# Minibinder variants against the Cu(I)-responsive transcriptional regulator

Target, the Cu(I)-responsive transcriptional regulator: MNIGEAAKATGMSVKMIRYYESIDLIQPHGRAESGYRIYMESDVHVMRFIRQTRALGFSIERVRHLLALWRDEDRASSDVKAVALKHVAELNAQIAELTSMRDSLDQLVQQCSGDSRSSCTILQGIQRMDVDDVRGVEAKADTSASGQSATATPQKAHNNCS

Starting binder and first baseline: SRRKPRAFARYLRRALRGLGLTPRVRRGLLRIIDRADEFPSLDEFFEQFGQYFFDNYGPSQDEFDAIYSEYERIRAQ

Predicted structure:
């Protein structure tokens, strides 16, 4: 099939297919005598795999690694599992970060009575936020009590940020 | 041979303004764009730009296709 037919079969644009070829993520089976690219059903399966792994958030580099493992029958299934586990760990870290952001904002919303006054607590809370605290990077320093136990927390300079 | 990467870099700086980039991703893309002259070819520059663009922004097909069309146009000159 030609590149237009491959694009329709895979849901990729023609330009996306060309780009993936230019970085050696895919290779057509060959070229017609006139020079157009020829794609086979095996190429369509590779392109669908690329779309599916990209939809799961795999980087292009990790998709390349998975394709190499898929084509290499000498690779152990443990190598594929290792790549997938790294991606799961990254997804879990993203979930934790989003959860911390949601919880921080939800706490500000719950403190806002919604009546008015003194009292855009949400805006004041946002104004006081440390981006690292929102991401949960340093929030685990005290597990027993939420008291001011950050005696060993180094304070980086907060000036000269303009 | 440095003319094509420069022309594409000028286009990319404008094109990025129309995208919803975070400051971090914008800075990363601009670092690559600012080094356009240091790549051996337009194709190598676009490969490095594209890898970062896909991995850190994740463009829609329409967004990518617009940028890829300009790359092809400049490449053909």
């Amino acid at each position: 099939m030609n590149i237009g037919e491959a694009a329709k079969a895979t849901g990729m644009s023609v330009k996306m297919i060309r780009y993936y070829e230019s970085i050696d993520l895919i290779q057509p089976h060959g070229r017609a005598e006139s020079g157009y690219r020829i794609y086979m059903e095996s190429d369509v399966h590779v392109m669908r795999f690329i779309r599916q792994t990209r939809a799961l958030g795999f980087s292009i580099e990790r998709v390349r690694h998975l394709l190499a493992l898929w084509r290499d029958e000498d690779r152990a299934s443990s190598d594929v599992k290792a790549v997938a586990l790294k991606h799961v760990a990254e997804l879990n870290a993203q979930i934790a970060e989003l959860t911390s952001m949601r919880d921080s904002l939800d706490q500000l919303v719950q403190q806002c009575s919604g009546d008015s006054r003194s009292s855009c607590t949400i805006l004041q809370g946002i104004q006081r936020m440390d981006v690292d605290d929102v991401r949960g990077v340093e929030a685990k320093a005290d597990t027993s009590a939420s008291g001011q136990s950050a005696t060993a927390t180094p304070q980086k300079a907060h000036n000269n940020c303009s | 041979s440095r003319r094509k990467p420069r022309a594409f870099a000028r286009y990319l700086r404008r094109a990025l303004r129309g995208l919803g980039l975070t400051p971090r991703v914008r800075r990363g893309l601009l670092r690559i764009i600012d080094r356009a002259d240091e790549f051996p070819s337009l194709d190598e520059f676009f490969e490095q730009f594209g890898q970062y663009f896909f991995d850190n922004y994740g463009p829609s097909q329409d967004e990518f296709d617009a940028i890829y069309s300009e790359y092809e146009r400049i490449r053909a000159q």

All structures and outcomes here are computed predictions, not measurements.

## 1. Gln61 to Val

Is predicted binding diminished when binder Gln61, in helix 4, becomes Val?

Result: Yes, it is diminished. Gln61 hydrogen-bonds to the backbone of target Gly11 and Ser13 and rests against Met12 in the same loop. Valine's side chain cannot form those bonds, which may explain why the variant has no reliable placement.

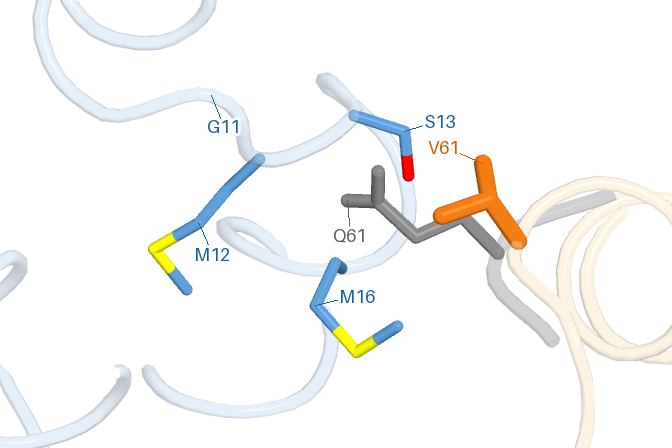
Gln61 to Val, with the old side chain gray, the new one orange, and target Gly11, Met12, Ser13 and Met16 blue. In every panel, a dashed line is a polar contact in that particular model; the discussion ignores those that don't recur across predictions.

## 2. Gln61 to Tyr

What does mutating binder Gln61 to Tyr do to predicted binding?

Result: It greatly reduces it, and the modelled complex is uncertain. Tyrosine can form hydrogen bonds, but its bulky ring probably cannot meet the target loop as glutamine's flexible amide does.

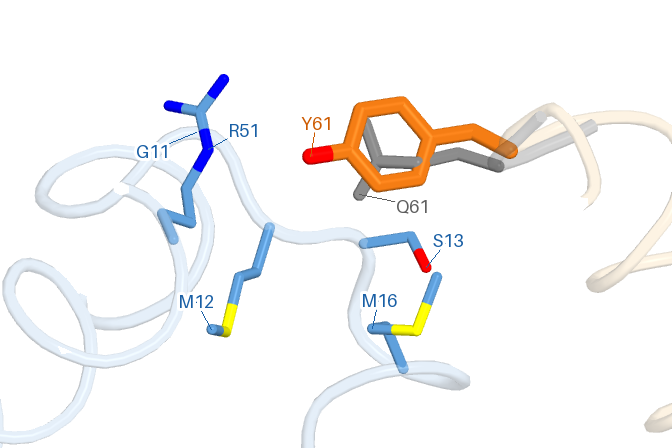
Gln61 to Tyr, overlaid on the baseline pose, with target Gly11, Met12 and Ser13.

## 3. Gln61 to Phe

Does changing binder Gln61 to Phe weaken or strengthen the modelled association?

Result: It weakens it sharply, leaving no dependable pose. All three replacements remove the amide, suggesting that its bonds to the target backbone matter.

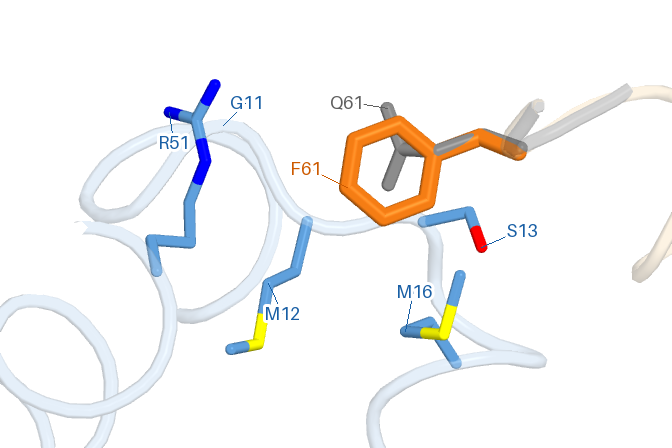
Gln61 to Phe, overlaid on the baseline pose, with target Gly11, Met12 and Ser13.

## 4. Gln51 to Leu

Is computed binding diminished when binder Gln51, in helix 3, becomes Leu?

Result: No, it is enhanced. The pose shifts, and leucine keeps the backbone hydrogen bond to target Tyr19 while gaining contact with target Ile60. Pairing two nonpolar side chains plausibly supplies the benefit. This variant becomes the baseline.

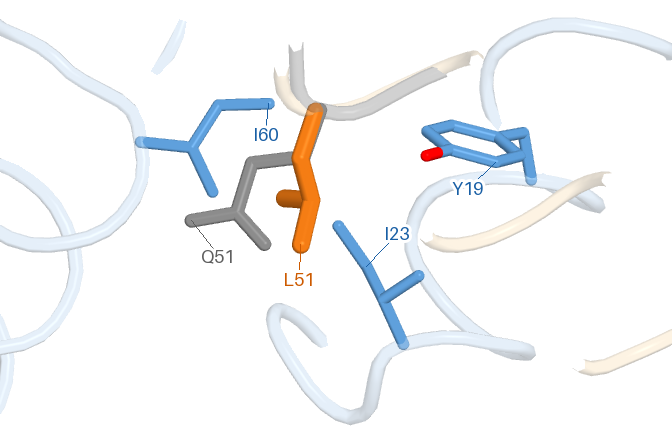
Gln51 to Leu, with the old binder overlaid on the new pose, beside target Tyr19, Ile23 and Ile60.

## 5. Phe64 to Val

How is binding expected to respond when binder Phe64, in helix 4, becomes Val?

Result: Expected binding falls steeply. Phe64 lies against target Met16 and Tyr19, whereas the variant cannot be placed with confidence. Valine probably cannot reproduce the ring's fit.

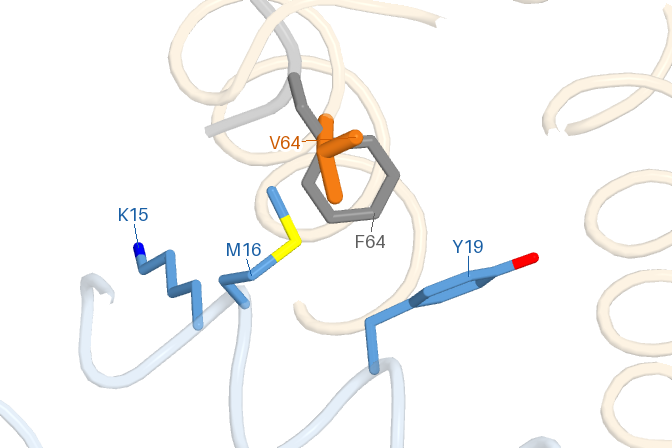
Phe64 to Val, with target Lys15, Met16 and Tyr19.

## 6. Tyr52 to Asp

Does mutating Tyr52 to Asp, in binder helix 3, weaken or strengthen the predicted association?

Result: It weakens it greatly, and the pose becomes uncertain. Tyr52 has no consistent target contact to explain this. Aspartate, charged and poor at forming helices, may disturb the binder's own fold.

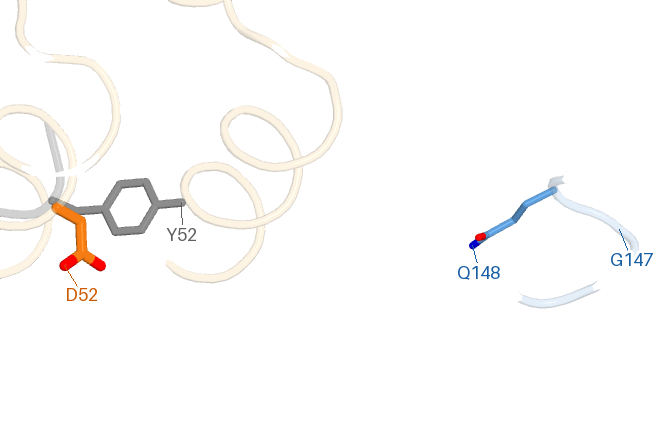
Tyr52 to Asp, with target Gly147 and Gln148.

## 7. Tyr68 to Gln

Is modelled binding diminished when binder Tyr68, in helix 4, becomes Gln?

Result: Yes, severely. Tyr68 sits against target Lys15, Arg18 and Tyr19, and no convincing arrangement emerges with glutamine. A broad ring likely suits the target's tyrosine and long basic side chains better than an amide does.

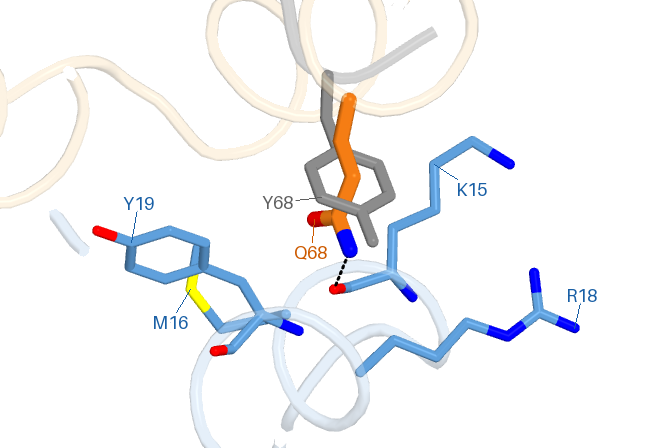
Tyr68 to Gln, with target Lys15, Met16, Arg18 and Tyr19.

## 8. Arg27 to Lys

What is the consequence of mutating Arg27 to Lys in binder helix 2?

Result: Predicted binding is about the same. The pose shifts, but neither residue steadily touches the target, and both are positively charged. The baseline keeps Arg27.

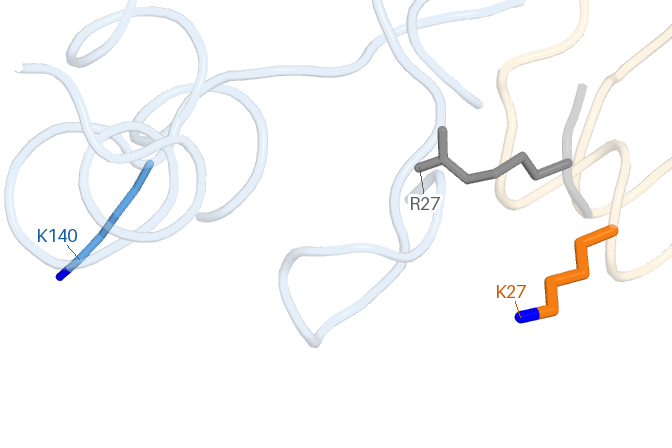
Arg27 to Lys, with target Lys140.

## 9. Tyr57 to Glu

Does changing Tyr57 to Glu, in binder helix 3, weaken or strengthen the computed association?

Result: It weakens it greatly, leaving the binder's placement unresolved. Contacts offer no explanation, as Tyr57 makes no lasting ones with the target. Its ring may instead support the binder's structure.

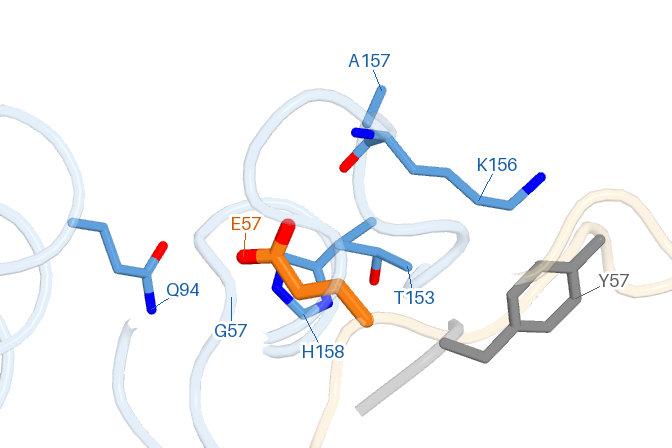
Tyr57 to Glu, overlaid on the baseline pose, with target residues including Gly57, Gln94 and Lys156.

## 10. Phe46 to Thr

Is predicted binding diminished when binder Phe46, in helix 3, becomes Thr?

Result: Yes, it is diminished. Phenylalanine presses against target Tyr19, which the smaller threonine only grazes. In the shifted pose, binder Phe64 gains contact with target Lys15, apparently too little to compensate.

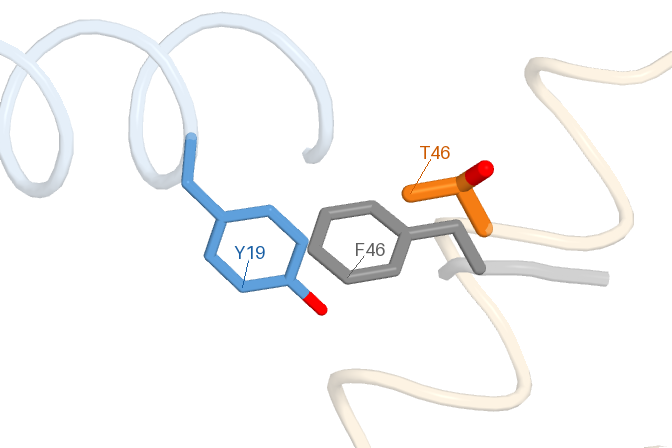
Phe46 to Thr, with target Tyr19.

## 11. Phe64 to Ile

What happens to modelled binding when binder Phe64 becomes Ile?

Result: It drops sharply, with no trustworthy pose. Isoleucine is nonpolar and larger than valine, so hydrophobicity alone seems insufficient to replace the ring against target Met16 and Tyr19.

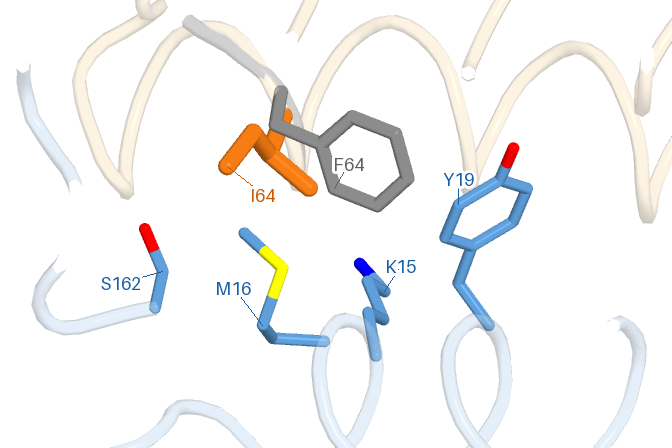
Phe64 to Ile, overlaid on the baseline pose, with target Lys15, Met16 and Tyr19.

## 12. Phe64 to Tyr

Does mutating binder Phe64 to Tyr weaken or strengthen the predicted association?

Result: It weakens it greatly, and the placement is again unreliable. Tyrosine keeps the ring but adds a hydroxyl, which may be crowded or costly to bury beside target Met16 and Tyr19. The site appears to favor a side chain that is both flat and nonpolar.

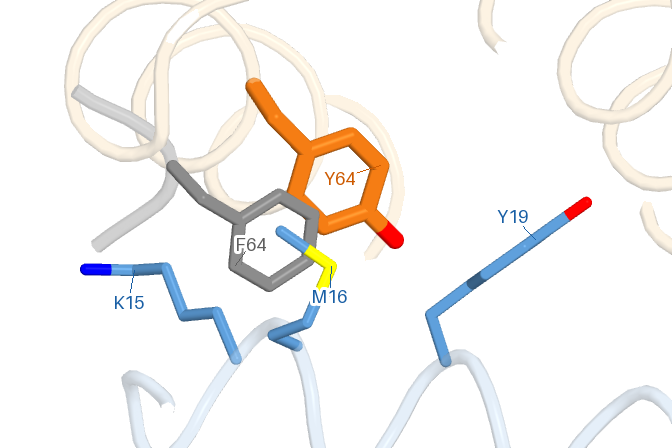
Phe64 to Tyr, with target Lys15, Met16 and Tyr19.

## 13. Pro59 to Gln

Is computed binding diminished when Pro59, in a binder loop, becomes Gln?

Result: Yes, it is diminished. Proline has no persistent target contact, and glutamine merely brushes target Arg54. The pose shifts, and binder Ser69 loses a hydrogen bond to target Lys15. Proline's rigidity may help align the flanking helices.

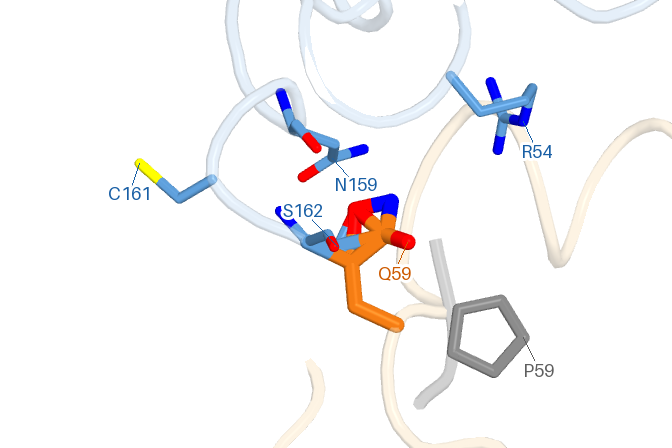
Pro59 to Gln, with target Arg54, Asn159, Cys161 and Ser162.

## 14. Thr22 to Ser

What follows from mutating Thr22 to Ser in a binder loop?

Result: Predicted binding is essentially unaltered. Threonine has no regular target partner, and serine scarcely reaches target Asp142. The shifted pose also lacks the bond from binder Ser69 to target Lys15, suggesting that it is dispensable. The baseline keeps Thr22.

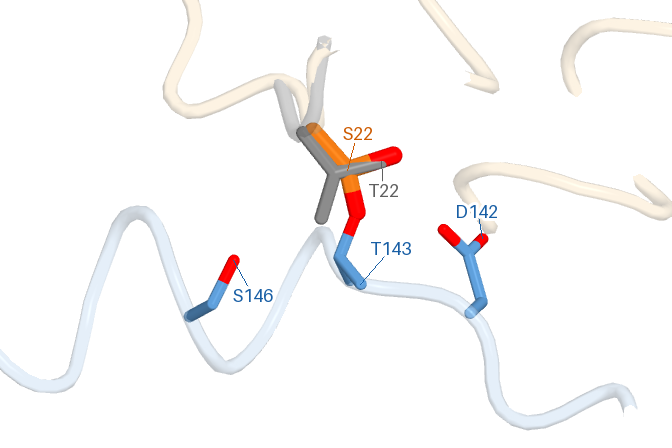
Thr22 to Ser, with the old binder overlaid on the new pose, beside target Asp142, Thr143 and Ser146.

## 15. Gly50 to Leu

Does changing Gly50 to Leu, in binder helix 3, weaken or strengthen the modelled association?

Result: It weakens it. Leucine rests on target Tyr19, which glycine hardly touches, and binder Phe64 gains contact with target Lys15. However, the pose shifts: binder Phe46 leaves target Tyr19, and binder Glu47 loses both its backbone hydrogen bond to that residue and its contact with target Ile23. The added bulk seems to displace more useful interactions.

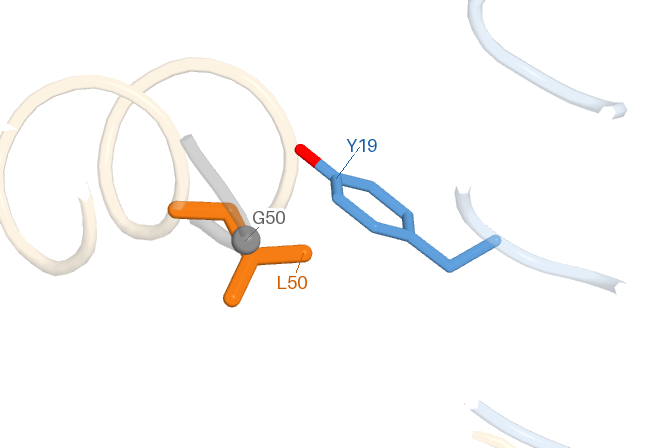
Gly50 to Leu, with target Tyr19.

## 16. Glu47 to Ile

Is predicted binding diminished when binder Glu47, in helix 3, becomes Ile?

Result: No, it is enhanced. Both residues make a backbone hydrogen bond to target Tyr19 and lie against target Ile23, whose nonpolar surface probably suits isoleucine better than charged glutamate. The pose shifts, and binder Ser69 loses its bond to target Lys15. Ile47 joins Leu51 in the baseline.

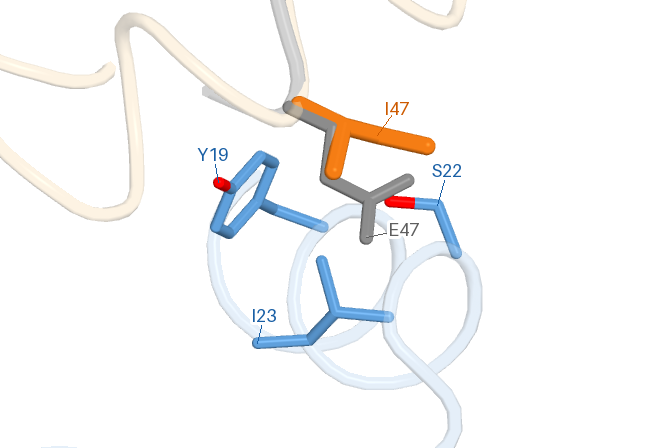
Glu47 to Ile, with target Tyr19, Ser22 and Ile23.

## 17. Phe54 to Leu

How does computed binding respond when binder Phe54, in helix 3, becomes Leu?

Result: It is enhanced. Leucine keeps the contacts with target Met16 and Tyr19 and the backbone hydrogen bond to target Arg54. It gives up target Ile60, against which binder Asp55 now packs, while binder Gln61 loses contact with target Met16. The smaller side chain may let the helix settle better. This mutation is kept.

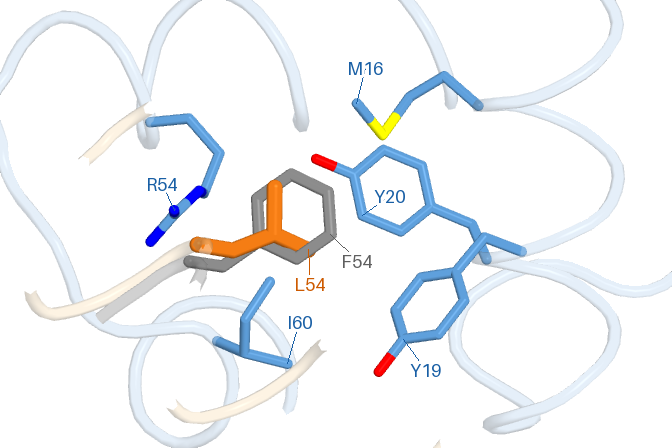
Phe54 to Leu, with target Met16, Tyr19, Tyr20, Arg54 and Ile60.

## What does this target want from a binder?

The best design combines Glu47 to Ile, Gln51 to Leu and Phe54 to Leu. It is predicted to bind far better than the start, with a confidently modelled interface.

Final binder: SRRKPRAFARYLRRALRGLGLTPRVRRGLLRIIDRADEFPSLDEFFIQFGLYFLDNYGPSQDEFDAIYSEYERIRAQ

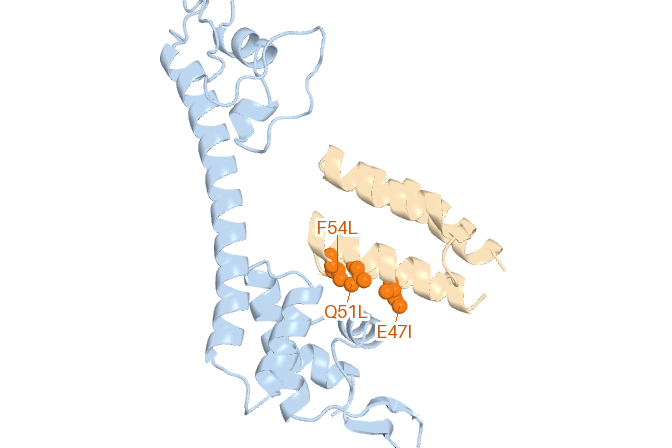
The final complex, with the target pale blue, the binder pale orange and the mutated side chains as orange spheres.

On binder helix 3, the predictions favor nonpolar side chains around target Met16, Tyr19, Ile23 and Ile60: a ring at Phe46, aliphatic Ile47, Leu51 and Leu54, and room left by Gly50. On helix 4, they favor Gln61's amide against the target loop, Phe64's plain ring, and Tyr68 across target Lys15, Arg18 and Tyr19.

The model also retains salt bridges from binder Asp55 to target Arg54 and binder Glu72 to target Arg18, plus a hydrogen bond from binder Asp65 to target Ser13, though no variant tests them.

In the binder, the predictions argue against replacing Gln61, Phe64 or Tyr68, shrinking Phe46, or adding bulk at Gly50. They also disfavor acidic replacements for Tyr52 and Tyr57 and the loss of Pro59, even though these three make no steady contact with the target.